Student: How does a small helical binder hold on to a surface that mixes charged side chains with alanines, prolines and exposed backbone? That is the problem at this site on D-ribose pyranase from Streptomyces avermitilis.

The target is: MKKAGILNRHLAGALAELGHGHGVLVCDAGMPIPVGPRVVDLAFRAGVPSFAEVLDGLLDELVVEGATAAREVREANPGATALLQTRFPALELVPHEELKSLSANARLIVRTGEARPYANVLLRCGVFF

The starting 63-residue minibinder is: QTADEIVDELEAENGPMSPAVRARLRRVVQITLDSGQYEGDPELAVVMYEGTLQEIRALEAAQ

A model of the two together, with the target as the first chain:
Amino acid sequence: MKKAGILNRHLAGALAELGHGHGVLVCDAGMPIPVGPRVVDLAFRAGVPSFAEVLDGLLDELVVEGATAAREVREANPGATALLQTRFPALELVPHEELKSLSANARLIVRTGEARPYANVLLRCGVFF
Amino acid sequence: QTADEIVDELEAENGPMSPAVRARLRRVVQITLDSGQYEGDPELAVVMYEGTLQEIRALEAAQ
């Protein structure tokens, strides 16, 4: 039996409101959260839930046309770098300060409990055609 | 608090670091301090810096 996707009703509701071109930030526990976007805070404790499991859960639900992460992830977090490059062959890298600035315009922020650094990706929602 | 002080504290809590690990950790910590990433949440900062160290050690071990 296939599992029923995302069970968290706040997250499922937030995803249902997304449209073409909307930004979704998936972030580690340490990412500063700007005022403005809708926030679904999933962090339970250090490392739980992980960045990888939340990201993959969201990718099962979303059409993503672009992804942006911080250049710093390459030096600081090889695990997240490998994950992001595998999921997004056209991944754009920008300085972390730029990622923070761009993330203020996201429609949705999903905070994970990830404790390894720079595990953050800004997704741009696409369309099915 | 300086990057060197943070790295010294991490070494005291987590054991000795190779010069390569220390240098890389210091660079990442300095970038993070310059951005103000964890300002106002020192407990979270410690958790994240420890995660940084563990990831950097994993990178060195893979080489």
């Amino acid at each position: 039996m296939k599992k029923a996707g995302i069970l968290n009703r706040h997250l499922a509701g937030a995803l249902a409101e997304l449209g073409h071109g909307h930004g979704v930030l998936v972030c580690d526990a340490g990412m500063p959260i700007p005022v403005g976007p809708r926030v679904v805070d999933l962090a339970f404790r250090a490392g739980v839930p992980s960045f990888a499991e939340v990201l993959d859960g969201l990718l099962d639900e979303l059409v993503v046309e672009g992804a942006t992460a911080a250049r710093e992830v390459r030096e600081a977090n090889p695990g997240a770098t490998a994950l992001l490059q595998t999921r997004f062959p056209a991944l754009e890298l920008v300085p972390h300060e730029e990622l923070k600035s761009l993330s203020a315009n996201a429609r949705l922020i999903v905070r994970t409990g990830e404790a390894r650094p720079y595990a953050n990706v800004l997704l741009r929602c696409g369309v099915f055609f | 608090q300086t990057a060197d002080e943070i790295v010294d504290e991490l070494e005291a809590e987590n054991g000795p670091m190779s010069p390569a690990v220390r240098a890389r950790l210091r660079r990442v910590v300095q970038i993070t301090l310059d951005s103000g990433q964890y300002e106002g949440d020192p407990e979270l900062a410690v958790v994240m810096y420890e995660g940084t160290l563990q990831e950097i050690r994993a990178l060195e071990a893979a080489q």

Tutor: It has to match both charge and shape. All structures and binding outcomes here are predicted by computation, not measured in a laboratory. Initially, the binder's second helix meets target Glu72, Glu75, Ala76 and Tyr118, and the following loop reaches target Gly30 and His96. The third helix runs across target Ala29, Arg116 and Pro78. We compare each variant with the working design, the best so far.

Student: What happens with Ile31 to Val, in the binder's second helix?

Tutor: The model finds it less likely to bind. Isoleucine rests against target Glu72, and valine, one carbon smaller, may fill that space poorly. The variant has no reliable placement to confirm this.

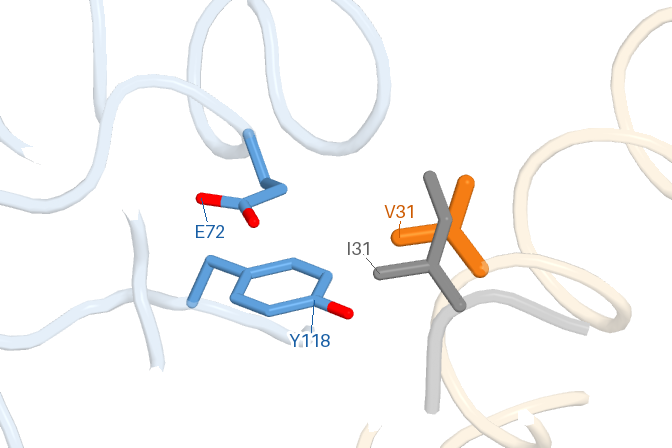
Ile31 to Val near target Glu72 and Tyr118, with the old side chain gray, the new one orange and target residues blue. Each close-up shows one of several predicted models, with close polar atoms joined by dashes; a bond that most other predictions lack is treated as absent in the text.

Student: And Met48 to Gly, in the third helix?

Tutor: Binding becomes far more likely by the model, and this is now the working design. Methionine lies against target Asp28, Ala29, Gly30 and Ala115, whereas glycine only grazes Ala115 and Arg116. Removing the side chain probably lets the binder settle differently, since its pose shifts. Binder Gln37 trades its hydrogen bond to target His96 for one to Asp28. Binder Thr32 loses its bond to target Tyr118 and meets Pro117, while binder Ile31 gains contact with that tyrosine.

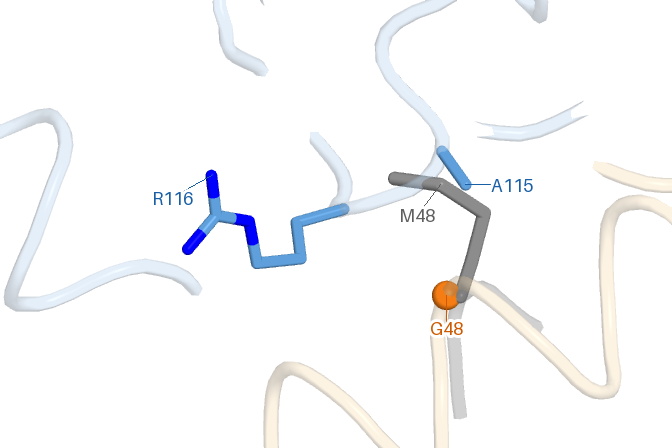
Met48 to Gly near target Ala115 and Arg116, with the old binder laid onto the new pose.

Student: What about Ile56 to Phe, farther along that helix?

Tutor: Predicted binding is less likely. Isoleucine has no lasting target contact, and the ring reaches target Pro78, but binder Arg24 loses its hydrogen bond to the backbone of target Glu75. That loss may outweigh the added contact.

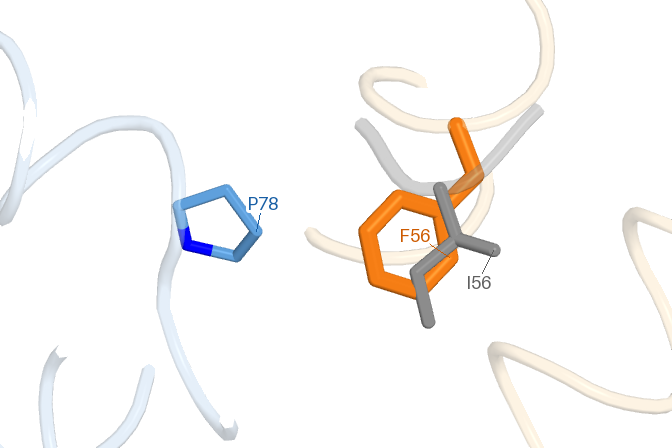
Ile56 to Phe beside target Pro78.

Student: Next door, how does Glu55 to Trp fare?

Tutor: It is far less likely to bind, by the model. Glutamate forms a salt bridge with target Arg116 and a hydrogen bond to the backbone of Gly79. Tryptophan exchanges both for contact with target Pro78. Either the lost polar contacts or the added bulk could be responsible.

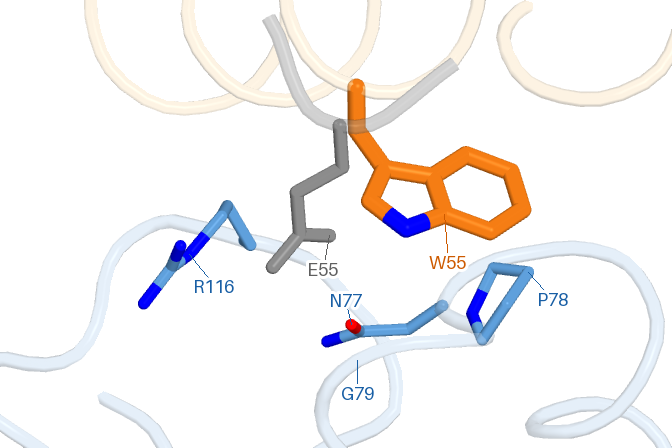
Glu55 to Trp among target Asn77, Pro78, Gly79 and Arg116.

Student: What does Arg24 to Glu do in the second helix?

Tutor: The modelled chance of binding falls sharply. Arginine donates hydrogen bonds to the backbone of target Arg74 and Glu75, while glutamate finds no stable partner. Binder Arg27 picks up a backbone bond to target Glu75, but binder Gln37 loses its bond to target Asp28. A negative charge near target Glu75 is plausibly repelled.

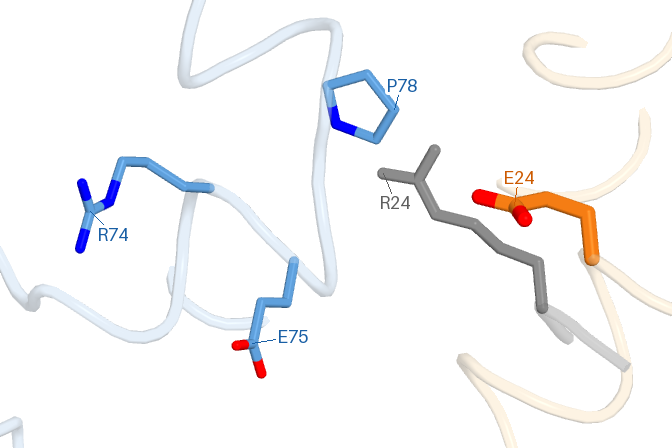
Arg24 to Glu near target Arg74, Glu75 and Pro78.

Student: Suppose the third helix takes Leu44 to Tyr, Thr52 to Trp and Glu55 to Lys together.

Tutor: The model makes that far less likely to bind and cannot place it with confidence. In the working design, Leu44 touches target Ala29, Ala46 and Ala115, and Thr52 skims target Ala76, Arg116 and Pro117. Two large rings might crowd these surfaces, and lysine might repel target Arg116, but their effects cannot be separated.

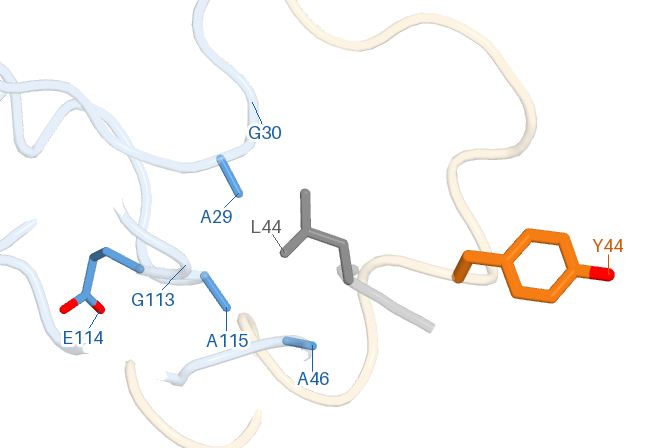
Leu44 to Tyr near target Ala29, Ala46 and Ala115, with the variant laid onto the earlier design's pose.

Student: And Glu55 to Ala alone?

Tutor: It is about as likely to bind in the prediction, so Glu55 stays. Alanine gives up target Arg116 and Gly79, and binder Leu59 leaves target Pro78. In possible compensation, the backbones of binder Ile31 and Thr32 bond to target Tyr118, and the isoleucine touches target Glu72. The salt bridge looks dispensable, which suggests that tryptophan's trouble is bulk.

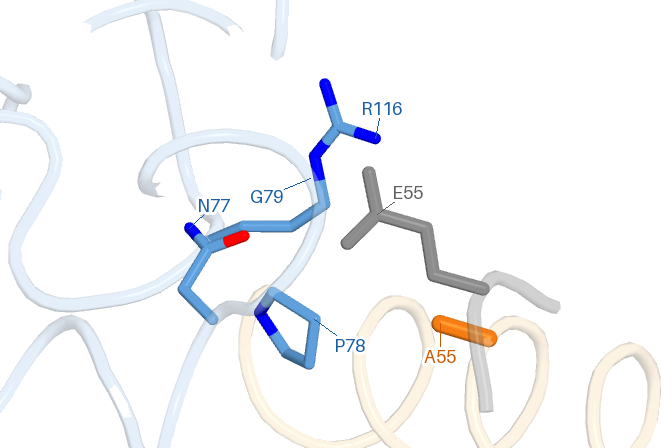
Glu55 to Ala with target Asn77, Pro78, Gly79 and Arg116.

Student: What about Arg24 to Lys and Leu44 to Tyr, with Tyr38 to Arg in the loop?

Tutor: Binding is much less likely, according to the model. Arg38 keeps the tyrosine's bond to the backbone of target Ala115, adds one to Arg116 and forms a salt bridge with Asp28. Tyr44 adds bonds to the backbone of target Gly113 and Glu114. However, Lys24 loses arginine's hydrogen bonds, and binder Ile31, Thr32 and Gln37 lose their links to target Tyr118, Pro117 and Asp28, respectively. New polar contacts need not repay what a combination disturbs.

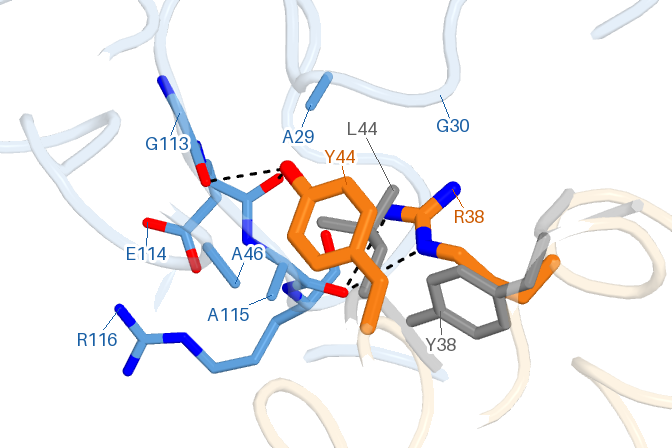
Leu44 to Tyr and Tyr38 to Arg near target Gly113, Glu114, Ala115 and Arg116.

Student: How does Thr52 to Glu do by itself?

Tutor: By the model, it is far less likely to bind. Threonine's glancing contact becomes closer packing against target Asn77, Arg116 and Pro117, so the contacts alone don't explain the result. Perhaps the carboxylate sheds water without gaining a salt bridge.

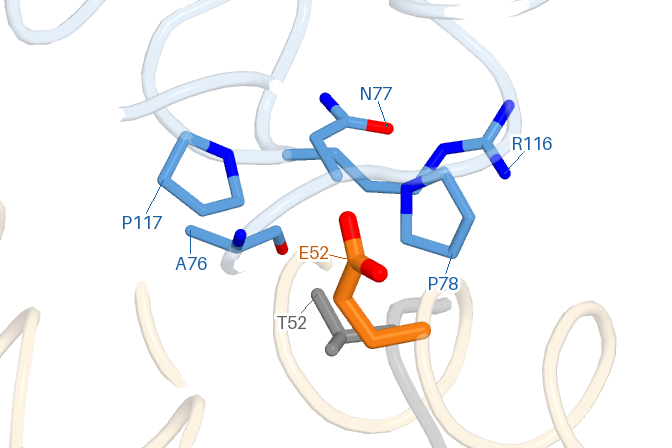
Thr52 to Glu among target Asn77, Arg116 and Pro117.

Student: And Arg24 to His, Arg27 to Glu and Glu55 to Lys?

Tutor: That variant is predicted to be far less likely to bind, and its position on the target is uncertain. Binder Arg27, in the second helix, normally pairs with target Glu75, and binder Glu55 with target Arg116. Reversing both charges could turn attraction into repulsion, while histidine may not reach the target backbone that Arg24 holds.

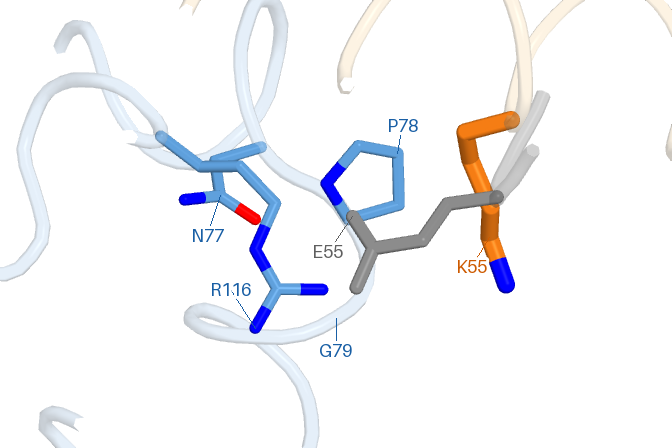
Glu55 to Lys near target Asn77, Pro78, Gly79 and Arg116.

Student: What comes of Gln37 to Tyr, in the loop?

Tutor: The model rates it more likely to bind, and it joins the working design. Tyrosine preserves glutamine's hydrogen bond to target Asp28 and its contacts with Gly30 and Pro117. It adds bonds to target Asn120 and the Tyr118 backbone, and lies against Asp28, His96 and Tyr118. Binder Ile31 also gains target Ala76. A broad ring with a polar tip seems to suit this partly polar patch.

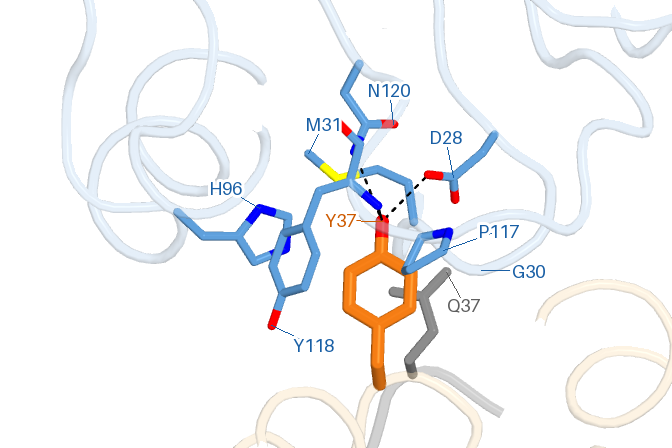
Gln37 to Tyr among target Asp28, Gly30, His96, Pro117, Tyr118 and Asn120.

Student: What about Ile31 to Val, Val47 to Leu and Glu55 to Trp?

Tutor: Together they make binding far less likely in the model. Val31 loses target Tyr118, Leu47 in the third helix loses target Ala115, and Trp55 trades target Arg116 for Pro78 and Gly79. The valine and tryptophan replacements are each unfavorable alone in earlier designs, so this says little about leucine.

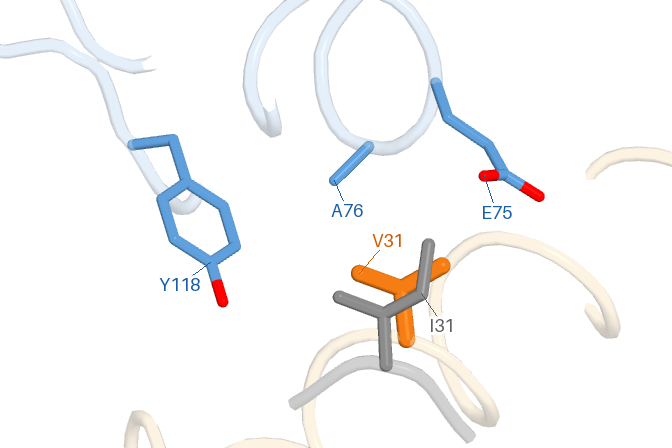
Ile31 to Val beside target Glu75, Ala76 and Tyr118.

Student: And Leu59 to Met, near the end of the third helix?

Tutor: The computed likelihood of binding is essentially unchanged, and leucine stays. Both side chains rest on target Pro78, which apparently accepts either nonpolar shape, although binder Glu55 loses some packing against target Arg116.

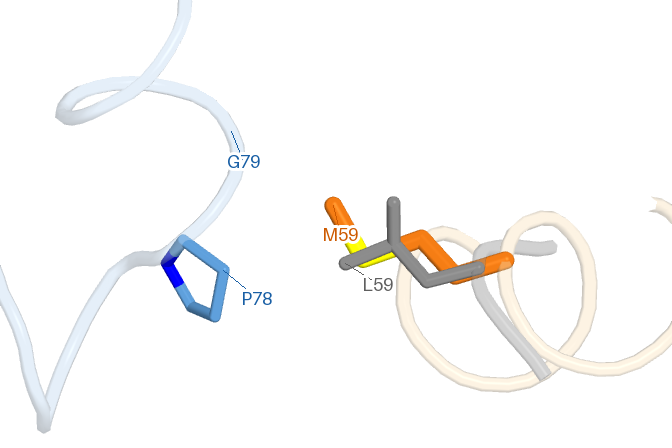
Leu59 to Met beside target Pro78 and Gly79.

Student: How do Ile31 to Val, Tyr37 to Phe and Tyr38 to Trp fare?

Tutor: The variant is much less likely to bind, by the model, and no dependable pose emerges. Both loop replacements remove a hydroxyl, which could cost Tyr37's bonds to target Asp28 and Asn120 and Tyr38's bond to the target Ala115 backbone. With valine also present, no single cause stands out.

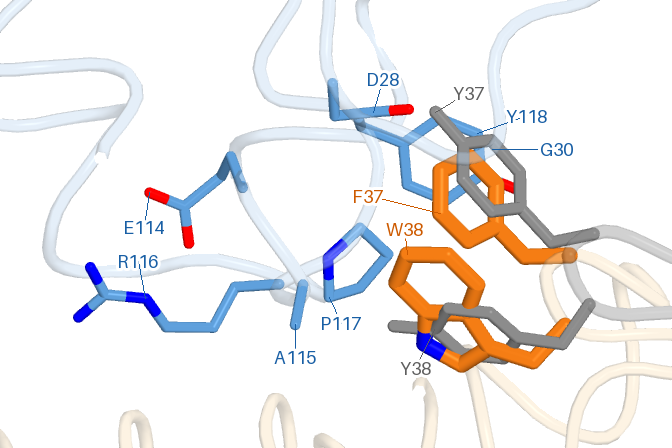
Tyr37 to Phe and Tyr38 to Trp near target Asp28, Ala115, Pro117 and Tyr118.

Student: What of Ile31 to Met and Ser35 to Asp in the second helix, plus Ile56 to Phe?

Tutor: This one is more likely to bind in the prediction, and all three enter the working design. Met31 trades target Glu75 and Ala76 for Glu72, keeps touching target Tyr118 and bonds to it through its own backbone. Asp35 retains serine's hydrogen bond to target Tyr118, despite sitting near the like charge of Glu97. Phe56 reaches target Pro78, and binder Arg24 gains a salt bridge to target Glu75. Phe56 alone is unfavorable in an earlier design, so either context matters or its companions offset it.

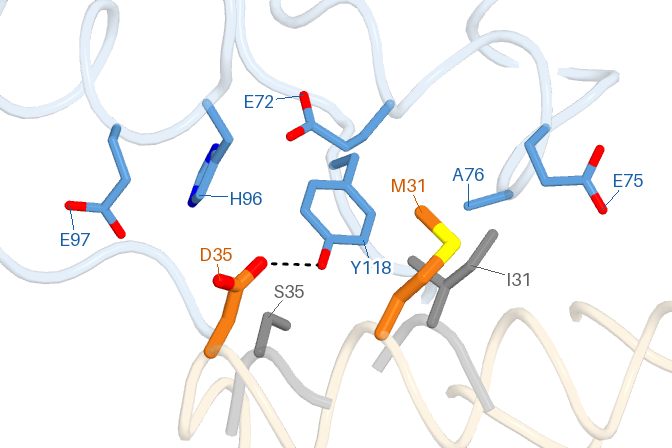
Ile31 to Met and Ser35 to Asp near target Glu72, Glu75, Glu97 and Tyr118.

Student: And Thr32 to Ile, Asp35 to Tyr and Leu44 to His?

Tutor: Modelled binding becomes far less likely. Ile32 still touches target Pro117, Tyr35 swaps a hydrogen bond with target Tyr118 for one with Glu72, and His44 adds a bond to the target Glu114 backbone. Binder Met31 loses its bond to target Tyr118. The loss of both Tyr118 bonds may matter, as may placing polar histidine among the target's alanines.

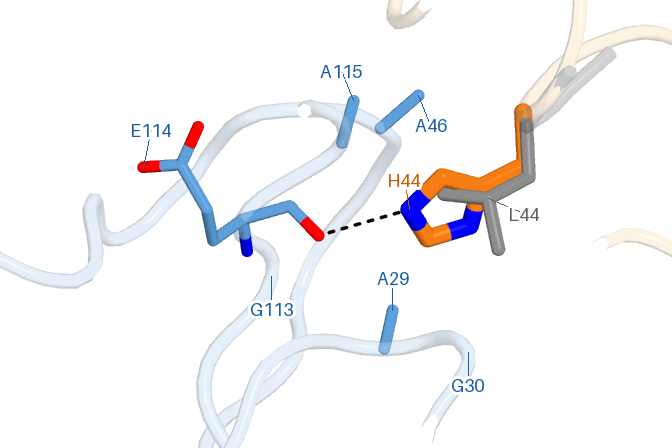
Leu44 to His among target Ala29, Ala46, Glu114 and Ala115.

Student: What happens with Arg27 to Lys, plus Glu43 to Asn and Thr52 to Phe in the third helix?

Tutor: The model judges it far less likely to bind. Lys27 keeps the salt bridge to target Glu75, and Asn43 loses only a faint contact with target Ala46. Phe52 presses on target Ala76, while binder Arg24 loses its bond to target Arg74 and its salt bridge to Glu75. Crowding at position 52 would fit the other variants there, though it isn't isolated here.

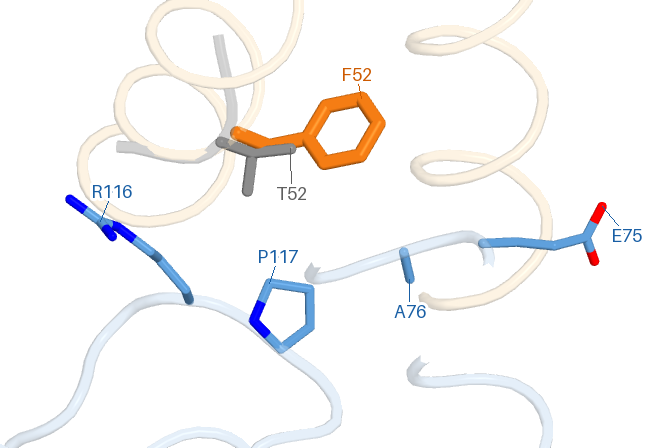
Thr52 to Phe near target Glu75, Ala76, Arg116 and Pro117.

Student: And Arg24 to Pro?

Tutor: Its predicted chance of binding is about the same, so arginine stays. Proline gives up the contacts with target Arg74 and Glu75, while binder Met31 gains target Glu75 and Ala76. Arginine thus appears replaceable here, and glutamate's penalty at this position may owe more to charge than to lost bonds.

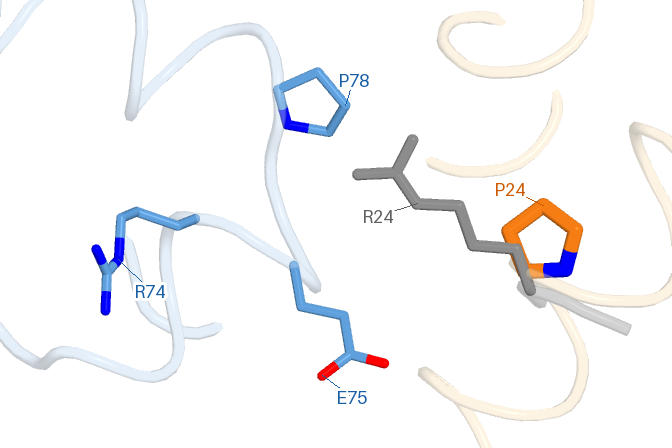
Arg24 to Pro near target Arg74, Glu75 and Pro78.

Student: Which design comes out best overall?

Tutor: The one carrying Ile31 to Met, Ser35 to Asp, Gln37 to Tyr, Met48 to Gly and Ile56 to Phe. By the model, it is far more likely to bind than the start, and its interface is confidently predicted.

Its sequence is: QTADEIVDELEAENGPMSPAVRARLRRVVQMTLDDGYYEGDPELAVVGYEGTLQEFRALEAAQ

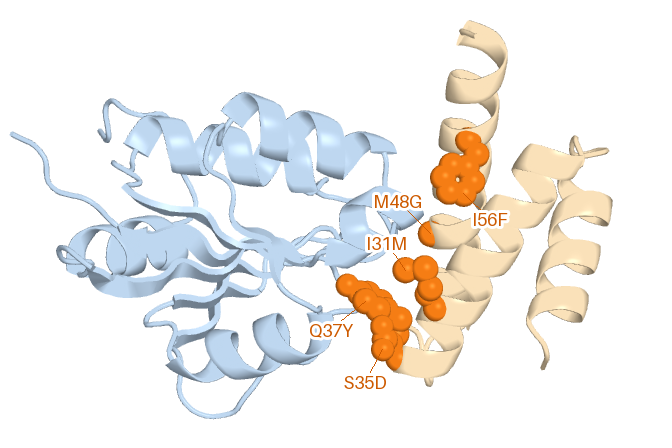
The whole final complex, with the target pale blue, the binder pale orange and side chains that differ from the start as orange spheres.

Student: So what does this target want from a binder?

Tutor: The predictions most clearly favor glycine over methionine at binder position 48, and tyrosine at 37, packing and hydrogen bonding around target Asp28, Tyr118 and Asn120. At binder position 31 they favor a nonpolar side chain larger than valine, though Met31, Asp35 and Phe56 are supported only as a group. The favored designs also keep Leu44 and Val47 against the target's alanines, Tyr38 bonded to its backbone, a positive charge at 27 facing target Glu75, and a nonpolar residue at 59 on target Pro78.

Binder position 52 seems best left small and uncharged. Positions 24 and 55 can each lose their polar contacts at little predicted cost, but the predictions argue strongly against an acid at 24 or 52 and a bulky ring at 55.